The target was a Knr4/Smi1-like domain-containing protein from Bacillales.

Target sequence: MVNEVIKNAKEMIQRSGTSTRISTVGEINDLNEKLDIKLPEWLIELMTTVEVCDSELIVPLDEEDEEAQLRIQFLNPQCMIEECSLYVPGCAVHKNGYICIGLEIGIGNPYAINIHEGNNPPVYLLNHEYGEETEMIIENKLTVVKKLSDLFLVATIKK

Starting binder: MTDEEARDFVERIFRENGPDFFPTKKDWRLEKVLSATVDGDNIDASIEYTYKDKDGEIVTASAAGRIFLRDDLIEDFIVRPKKKN

Co-folded model of the target and the binder:
């Protein structure tokens, strides 16, 4: 049975006509070690089999307004390590199971998933304005999509 | 472009747009560019900035930034505020 996240991510690559690179097994091992976590298998499969590493995703929000869109820099494993250890707000919620998988172009608020929320989890936007205040970050997170696969369903890769 | 030119671009972007990246920070001010390095069509930067907290005290903080260039013009950027310590 094919995970819908991976299916939709591959279809996103195909319809976009451009792609970046996959993550290596070595990069995944480094991520697990540096963050002292075990990434779920679906996320490892996504990152090592679909060329999303360092890609810019364009997610339309309104059919009638082409400028109404999200612009997301999908992270490479080293950047995920950094967001979850060196930068706010990711460093303050990493121990709660959140991992930053993308960054908002411009302001840099991270898009995150929680590794304990299944194999097609919601995607959240976290707010760096709360600094390291863990409870405030979690309480004020915005649910962007209820299923990660829905993000890939509509997104394209820029360039 | 040179690293010196990149440093000038970084300073300009944050001096002109810094408050927009930190809309709740009062009296946001770029203090200095800590580093700027050209990486292909991108600039990897680090900055130091200040703002006033709710008690009126000046807080010093830092952030990393990535600036995306197109034809030597600034197309986009990403701001990454650093944790304290």
């Amino acid at each position: 049975m094919v995970n819908e996240v991976i299916k939709n991510a591959k279809e996103m690559i195909q319809r976009s006509g451009t792609s970046t690179r996959i993550s290596t097994v070595g990069e995944i091992n480094d991520l697990n070690e540096k963050l002292d976590i075990k990434l779920p298998e679906w996320l490892i499969e996504l990152m090592t089999t679909v060329e999303v590493c360092d890609s810019e995703l364009i997610v339309p929000l309104d059919e009638e307004d082409e400028e109404a869109q999200l612009r997301i820099q999908f992270l490479n494993p080293q950047c995920m390590i950094e967001e979850c250890s060196l930068y706010v707000p990711g460093c303050a919620v990493h121990k709660n199971g959140y991992i930053c998988i993308g960054l908002e172009i411009g302001i840099g608020n991270p898009y995150a998933i929680n590794i304990h929320e299944g194999n097609n989890p919601p995607v959240y936007l976290l707010n760096h304005e709360y600094g390291e205040e863990t409870e405030m970050i979690i309480e004020n997170k915005l649910t962007v999509v209820k299923k990660l696969s829905d993000l890939f369903l509509v997104a394209t890769i820029k360039k | 472009m040179t690293d010196e030119e990149a440093r000038d671009f970084v300073e300009r972007i944050f001096r002109e747009n810094g408050p927009d990246f930190f809309p709740t920070k009062k009296d946001w001010r770029l203090e200095k560019v800590l580093s700027a390095t050209v990486d292909g069509d991108n600039i990897d930067a680090s900055i130091e900035y200040t703002y006033k907290d709710k008690d009126g005290e000046i807080v010093t903080a830092s952030a990393a930034g990535r600036i995306f260039l197109r034809d030597d013009l600034i197309e986009d950027f990403i701001v990454r505020p650093k944790k304290k310590n």

All structures and changes in binding described here were computed, not measured.

The first variant combined V79L, K83R and K84E, and its predicted affinity was lower than the starting design's. In the binder's fourth strand, V79 had formed a backbone hydrogen bond with target G106, which leucine did not keep. The two substitutions in the following loop preserved their contacts with target S85, L86, C91 and E132. The lost strand bond was a plausible cause, though the binder's P23 and T24 also stopped packing against target E129.

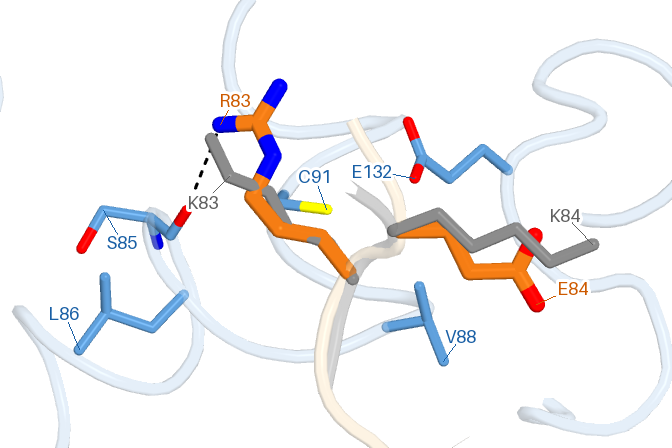
K83R and K84E near target S85, L86, C91 and E132, with old side chains in gray, new ones in orange and target residues in blue. Only one of the repeated predictions is pictured each time, with dashes for its possible hydrogen bonds; the discussion ignores those that don't recur across predictions.

F21S with P81L left predicted affinity about the same. Serine in the first helix only grazed target I107, where phenylalanine had packed, and the adjoining binder loop lost contacts with target H128 and E129. Leucine at strand position 81 kept the backbone bond to target V88 and still lay against H128. Either these losses mattered little or the two substitutions offset each other.

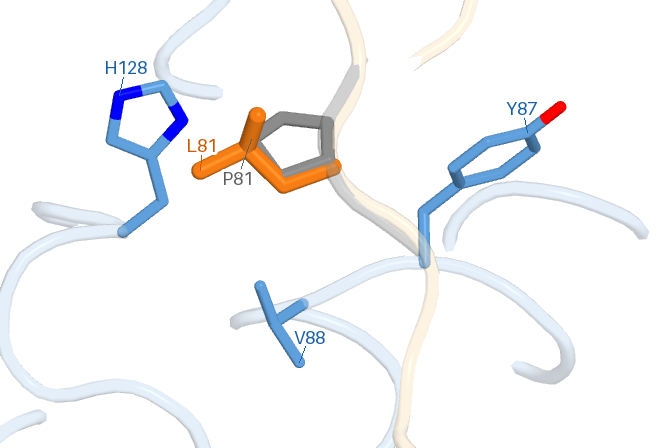
P81L beside target Y87, V88 and H128.

Predicted affinity was lower with E75D, I78V and K83M. In the fourth strand, aspartate kept the salt bridge to target K158, while the smaller valine traded contact with target Q73 for L103. Methionine at 83 packed much as lysine had but, lacking the amino group, made no side-chain hydrogen bond to the backbone of target S85. That loss may have contributed, although it was not tested alone.

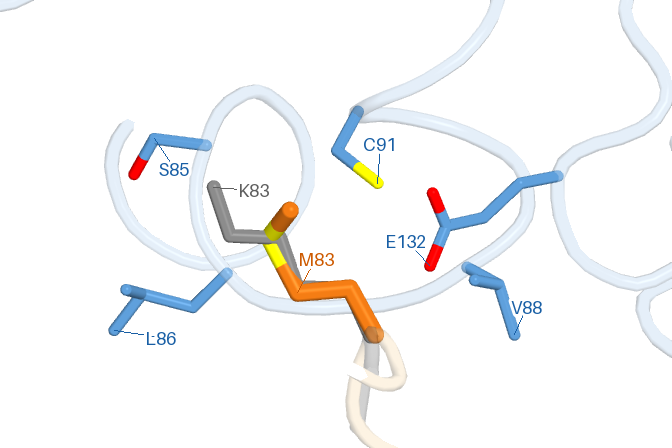
K83M among target S85, L86, V88, C91 and E132.

On its own, D20E made no appreciable difference to predicted affinity. The aspartate in the binder's first helix had only brushed target I107, and glutamate found no lasting partner, as might be expected at the rim of an interface.

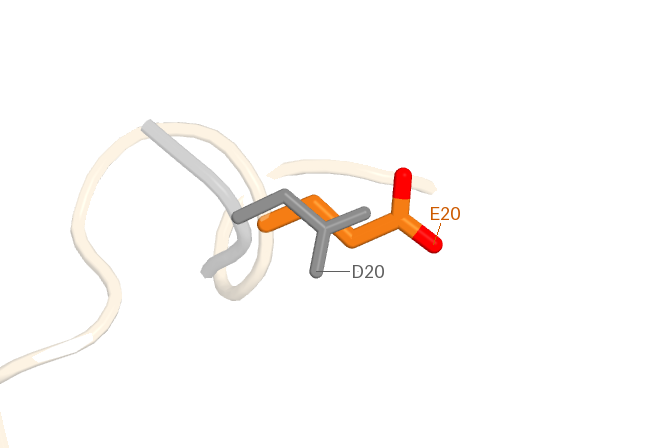
D20E, with no target residue near enough to be drawn.

The pair R80K and K82E gave a much lower predicted affinity, and the binder could no longer be placed reliably. From the fourth strand, R80 had formed salt bridges with target E82 and E83 and packed against target Y87 and L103, while the binder's K82 also rested on Y87. Lysine lacks arginine's broad, flat charged group, and the new glutamate put a negative charge near an acidic patch. Either could have been costly.

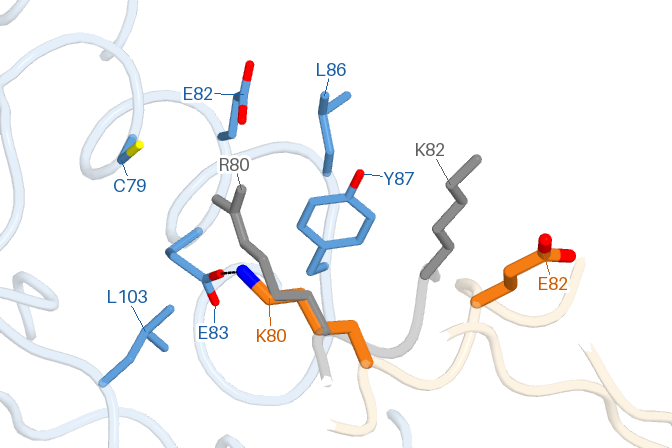
R80K and K82E with target E82, E83, Y87 and L103.

With F21T, F77D and K83N, predicted affinity was again far lower, and the binding geometry was uncertain. The binder's F21 had packed on target I107, F77 had lain against target G106 while pairing with its backbone, and K83 had reached target S85, L86 and C91. All three side chains became shorter and, at 21 and 77, much more polar, so the damage could not be assigned to one site.

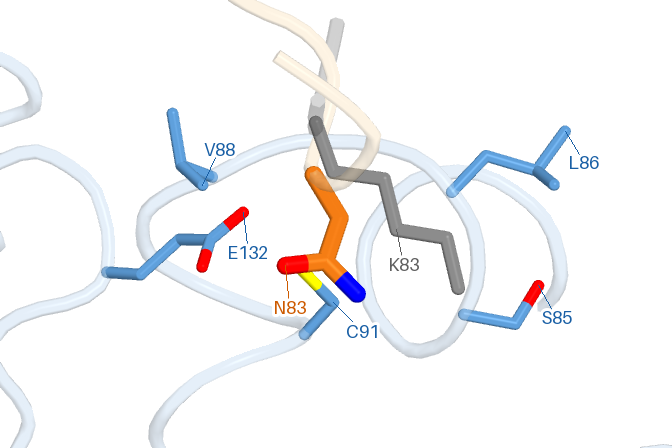
K83N near target S85, L86, C91 and E132.

A variant carrying P23H, K25Y and V79S also had much lower predicted affinity, with no dependable model of the complex. In the binder loop, P23 had packed against target E129, which K25 hardly reached. Serine favors strands less than valine does and might have loosened the pairing of position 79 with target G106, though the loop substitutions could also have been responsible.

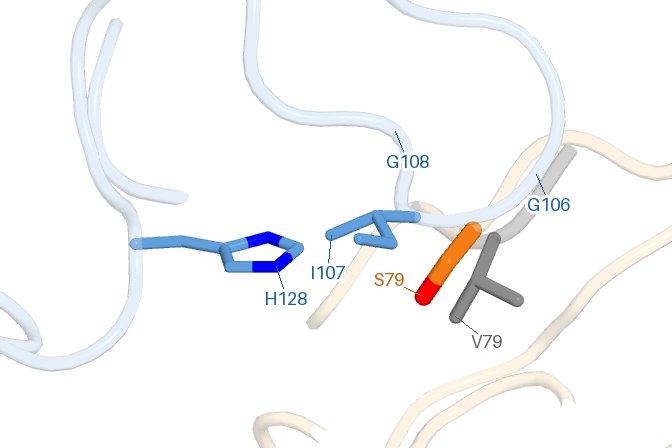
V79S beside target G106, I107, G108 and H128.

D76E, F77Y and P81F together produced a higher predicted affinity, and this variant became the baseline. All three lay in the fourth strand. The longer glutamate kept the salt bridge to target R71 and added one to K158, while remaining near the like-charged E56. Tyrosine met target G106 just as phenylalanine had. At 81, phenylalanine retained the backbone bond to target V88 and shifted its packing from V88 and H128 to I107 and H128. Either new contact could have helped.

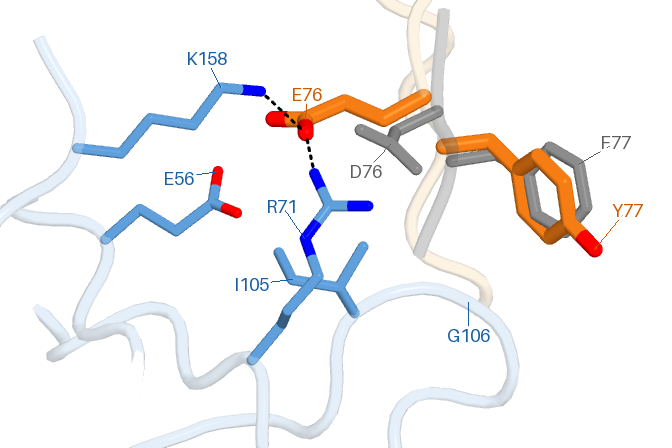
D76E and F77Y with target E56, R71, I105, G106 and K158.

Adding R80L and F81Y made predicted affinity far lower and left the binder's position unresolved. Leucine could supply neither arginine's salt bridges to target E82 and E83 nor its hydrogen bond to the backbone of target C79. Tyrosine added a hydroxyl to a ring that had packed on target I107 and H128. The missing charge seemed the likelier problem, but the two effects were not separated.

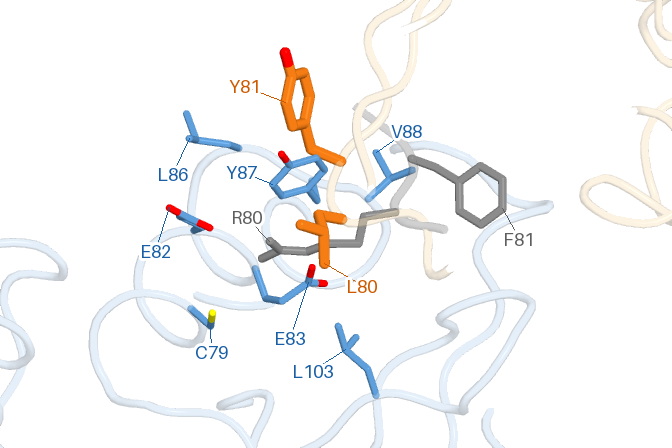
R80L and F81Y, overlaid on the baseline pose, near target E82, E83, Y87, V88 and L103.

The single substitution F81M led to a much higher predicted affinity and was carried into the baseline. Methionine kept the backbone bond to target V88 and the packing on H128, but gave up I107. The binder's F21 now packed on I107, and its F22 and P23 on target E129. A slimmer, flexible side chain may have let that helix and loop settle against the target. The gain came even though binder E75 and E76 lost their salt bridges to target K158, suggesting that these were dispensable.

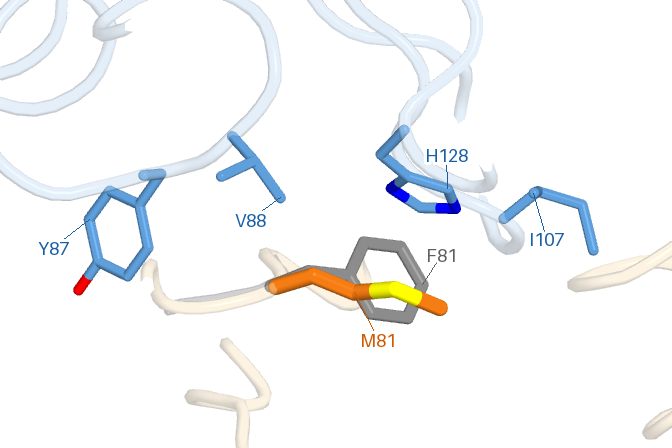
F81M among target Y87, V88, I107 and H128.

Predicted affinity came out lower for P23S. The loop proline had packed against target E129, whereas serine hydrogen-bonded to it through both side chain and backbone, and the binder's F21 gained a backbone bond to target H128. Exposed hydrogen bonds compete with water, so these may have been worth less than proline's packing and its stiffening of the loop.

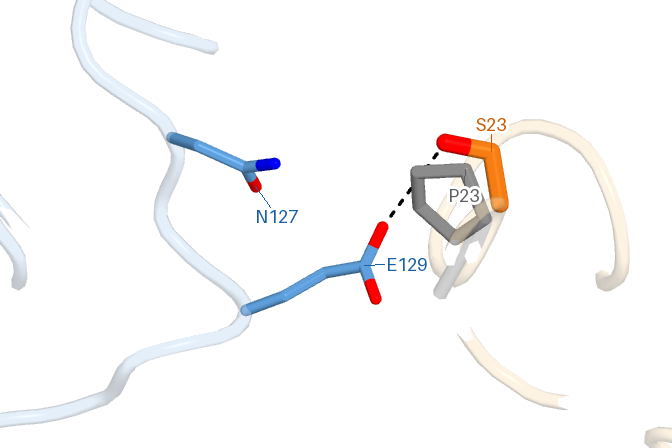
P23S next to target N127 and E129.

R66K with K83R had essentially the baseline's predicted affinity. Lysine in the third strand packed on target Y87 as arginine had. At 83, arginine kept the bonds to target S85 and L86 and added a salt bridge to E132, with no evident net benefit. Both positions appeared to accept either long, basic side chain.

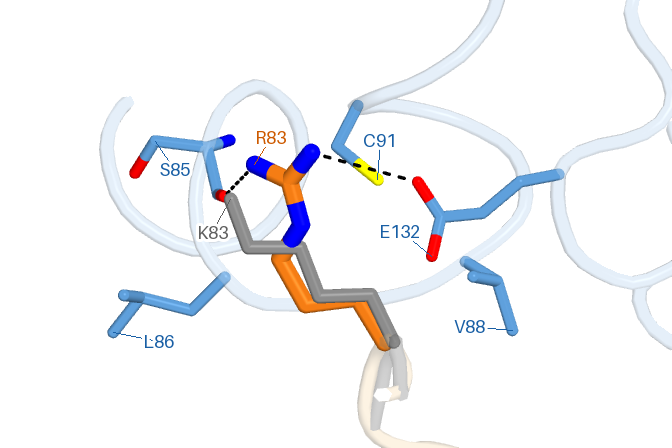
K83R with target S85, L86, C91 and E132.

V79T alone was enough to make predicted affinity far lower, and no convincing bound arrangement emerged. Threonine has nearly valine's shape but replaces a methyl group with a hydroxyl. Valine's only steady contact with the target had been its backbone bond to G106, so the contacts did not explain such sensitivity. Its nonpolar side chain may have helped hold the binder's strand in position.

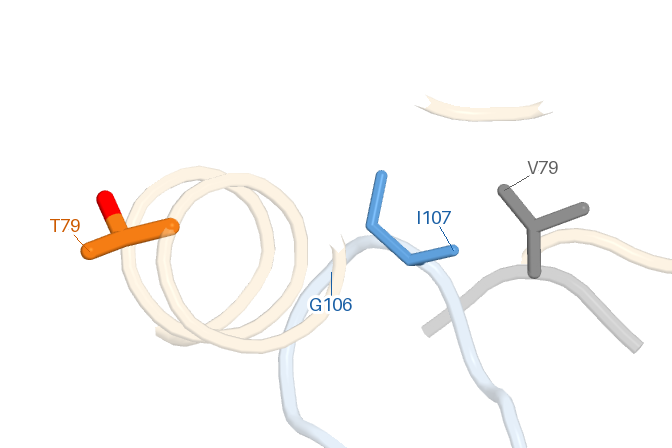
V79T, overlaid on the baseline pose, beside target G106 and I107.

Combining F21N, F22V and R80Y resulted in much lower predicted affinity and an ill-defined complex. The first two substitutions removed aromatic rings that had packed on target I107 and E129. The third put a neutral ring where arginine had bridged target E82 and E83. Two parts of the interface were altered at once, and either might account for the drop.

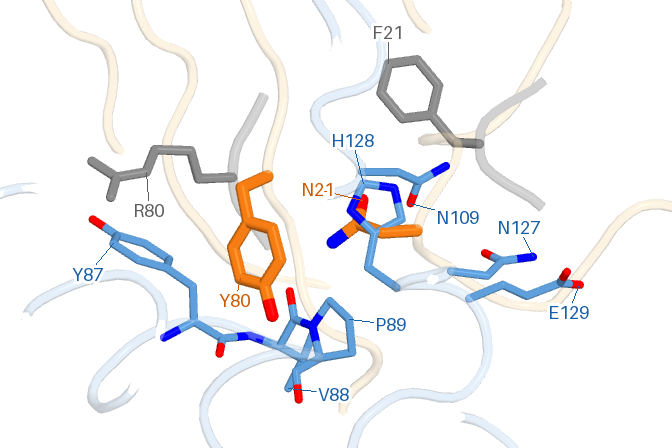
R80Y and F21N, overlaid on the baseline pose, with target Y87, V88, H128 and E129.

For T24I with R80N, predicted affinity was far lower as well. Isoleucine in the loop lost threonine's side-chain hydrogen bond to target E129, although it gained packing on Y130. Asparagine at 80 still touched target Y87 and hydrogen-bonded to target E83, but both salt bridges were gone, along with the contacts to target C79 and L103. A short, neutral side chain was probably a poor match for this acidic site.

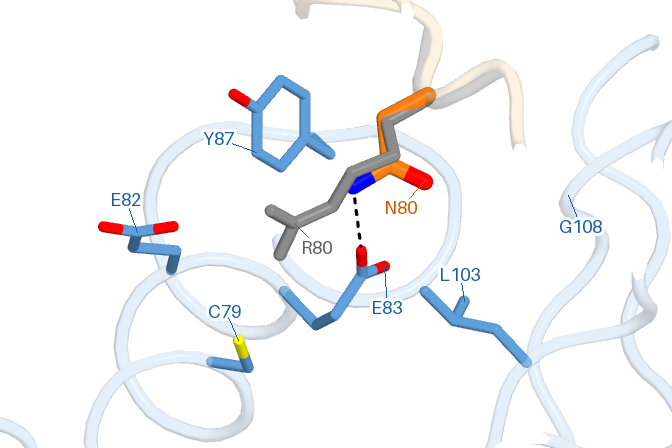
R80N among target C79, E82, E83, Y87 and L103.

G65M and D72P gave a higher predicted affinity, and both joined the baseline. Neither position, one in the third strand and one in the loop after it, made steady contact with the target before or after. Elsewhere, the binder's F21 gained a backbone bond to target H128, E76 packed on target I105, and K83 on target L86. The effect was presumably indirect: replacing a strand glycine and placing proline in a loop can both steady a fold.

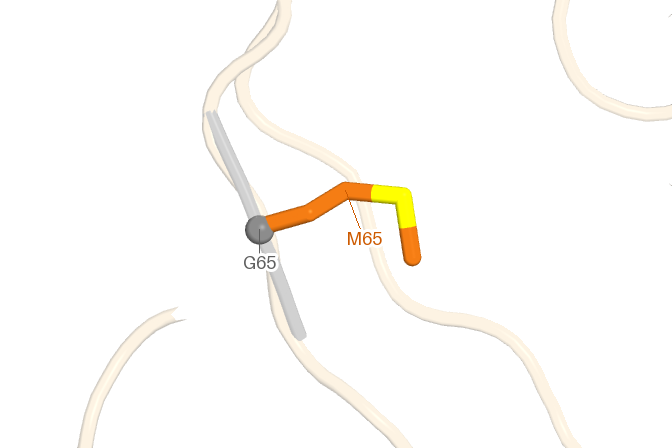
G65M, with no target residue within drawing range.

Predicted affinity was much lower with V79A and K84R, and the model offered no trustworthy placement of the binder. Both original residues had bonded through their backbones, V79 to target G106 and K84 to target E132. Arginine preserved the charge at 84, whereas alanine removed most of the side chain at 79. Given the earlier result for threonine, alanine was the stronger suspect.

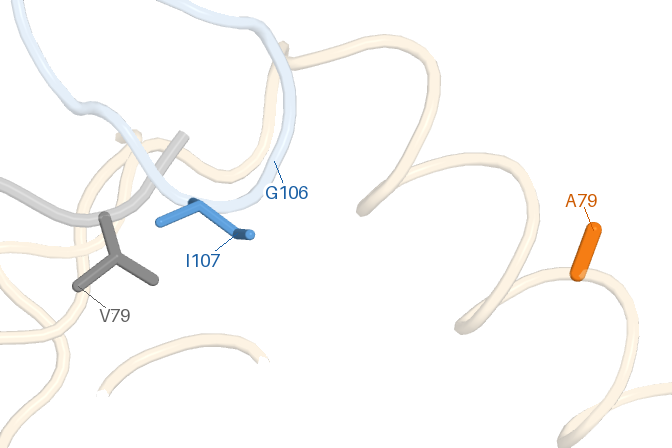
V79A, overlaid on the baseline pose, near target G106 and I107.

R70M and I78T left predicted affinity roughly level, so the baseline stood. Methionine in the third strand kept the packing on target I105 and lost a salt bridge to E56 and a hydrogen bond to Q73, but also removed a positive charge near target R71. Threonine at 78 gave up packing on target Q73 and I105, kept L103 and hydrogen-bonded to the backbone of G106. With a new salt bridge from binder K25 to target E129, gains and losses may have balanced.

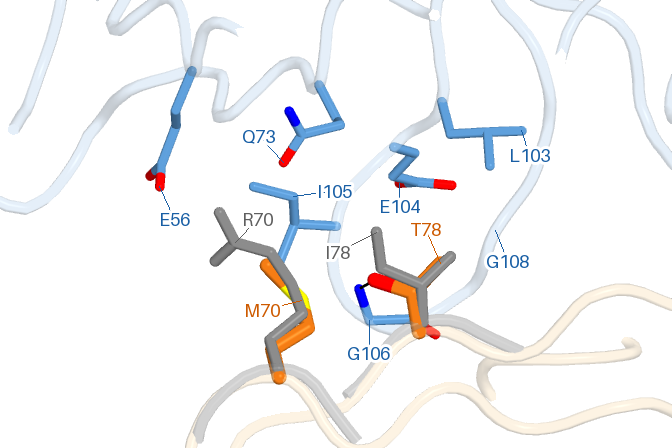
I78T and R70M with target E56, Q73, L103, I105 and G106.

The best design carried G65M, D72P, D76E, F77Y and P81M, the last reached by way of phenylalanine. Its predicted affinity was far higher than the starting design's, and its interface was modelled with confidence.

Final binder: MTDEEARDFVERIFRENGPDFFPTKKDWRLEKVLSATVDGDNIDASIEYTYKDKDGEIVTASAAMRIFLRDPLIEEYIVRMKKKN

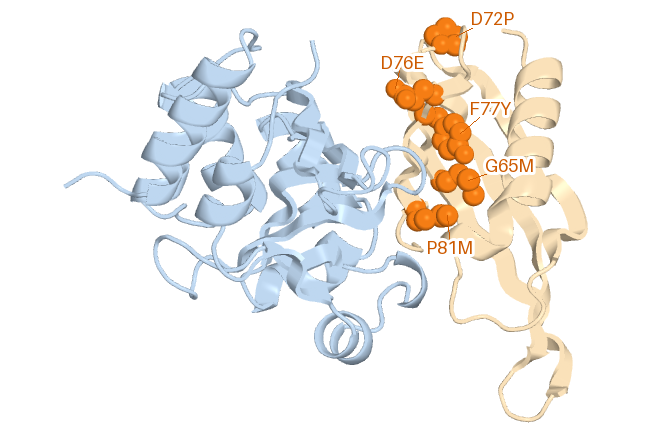
The whole final complex, with the target in pale blue, the binder in pale orange and side chains that differ from the start as orange spheres.

Overall, the predictions favored a binder whose fourth strand and following loop made backbone bonds from positions 77 and 79 to target G106, from 81 to target V88 and from 83 to target L86. They favored valine at 79, arginine at 80 facing target E82 and E83, and flexible, nonpolar methionine at 81 against target H128. An aromatic residue at 77, glutamate at 76 near target R71, and lysine or arginine at 83 were all compatible with good predicted affinity. So were proline at 23 and threonine at 24 against target E129, while the pairing of M65 and P72 appeared to help from outside the interface.

The predictions argued against making position 79 polar or resizing it, and against trading proline at 23 for serine's extra hydrogen bonds. Every replacement of R80 also gave far lower predicted affinity, although each came with other substitutions. Positions 20, 66, 70 and 78 appeared to leave more freedom.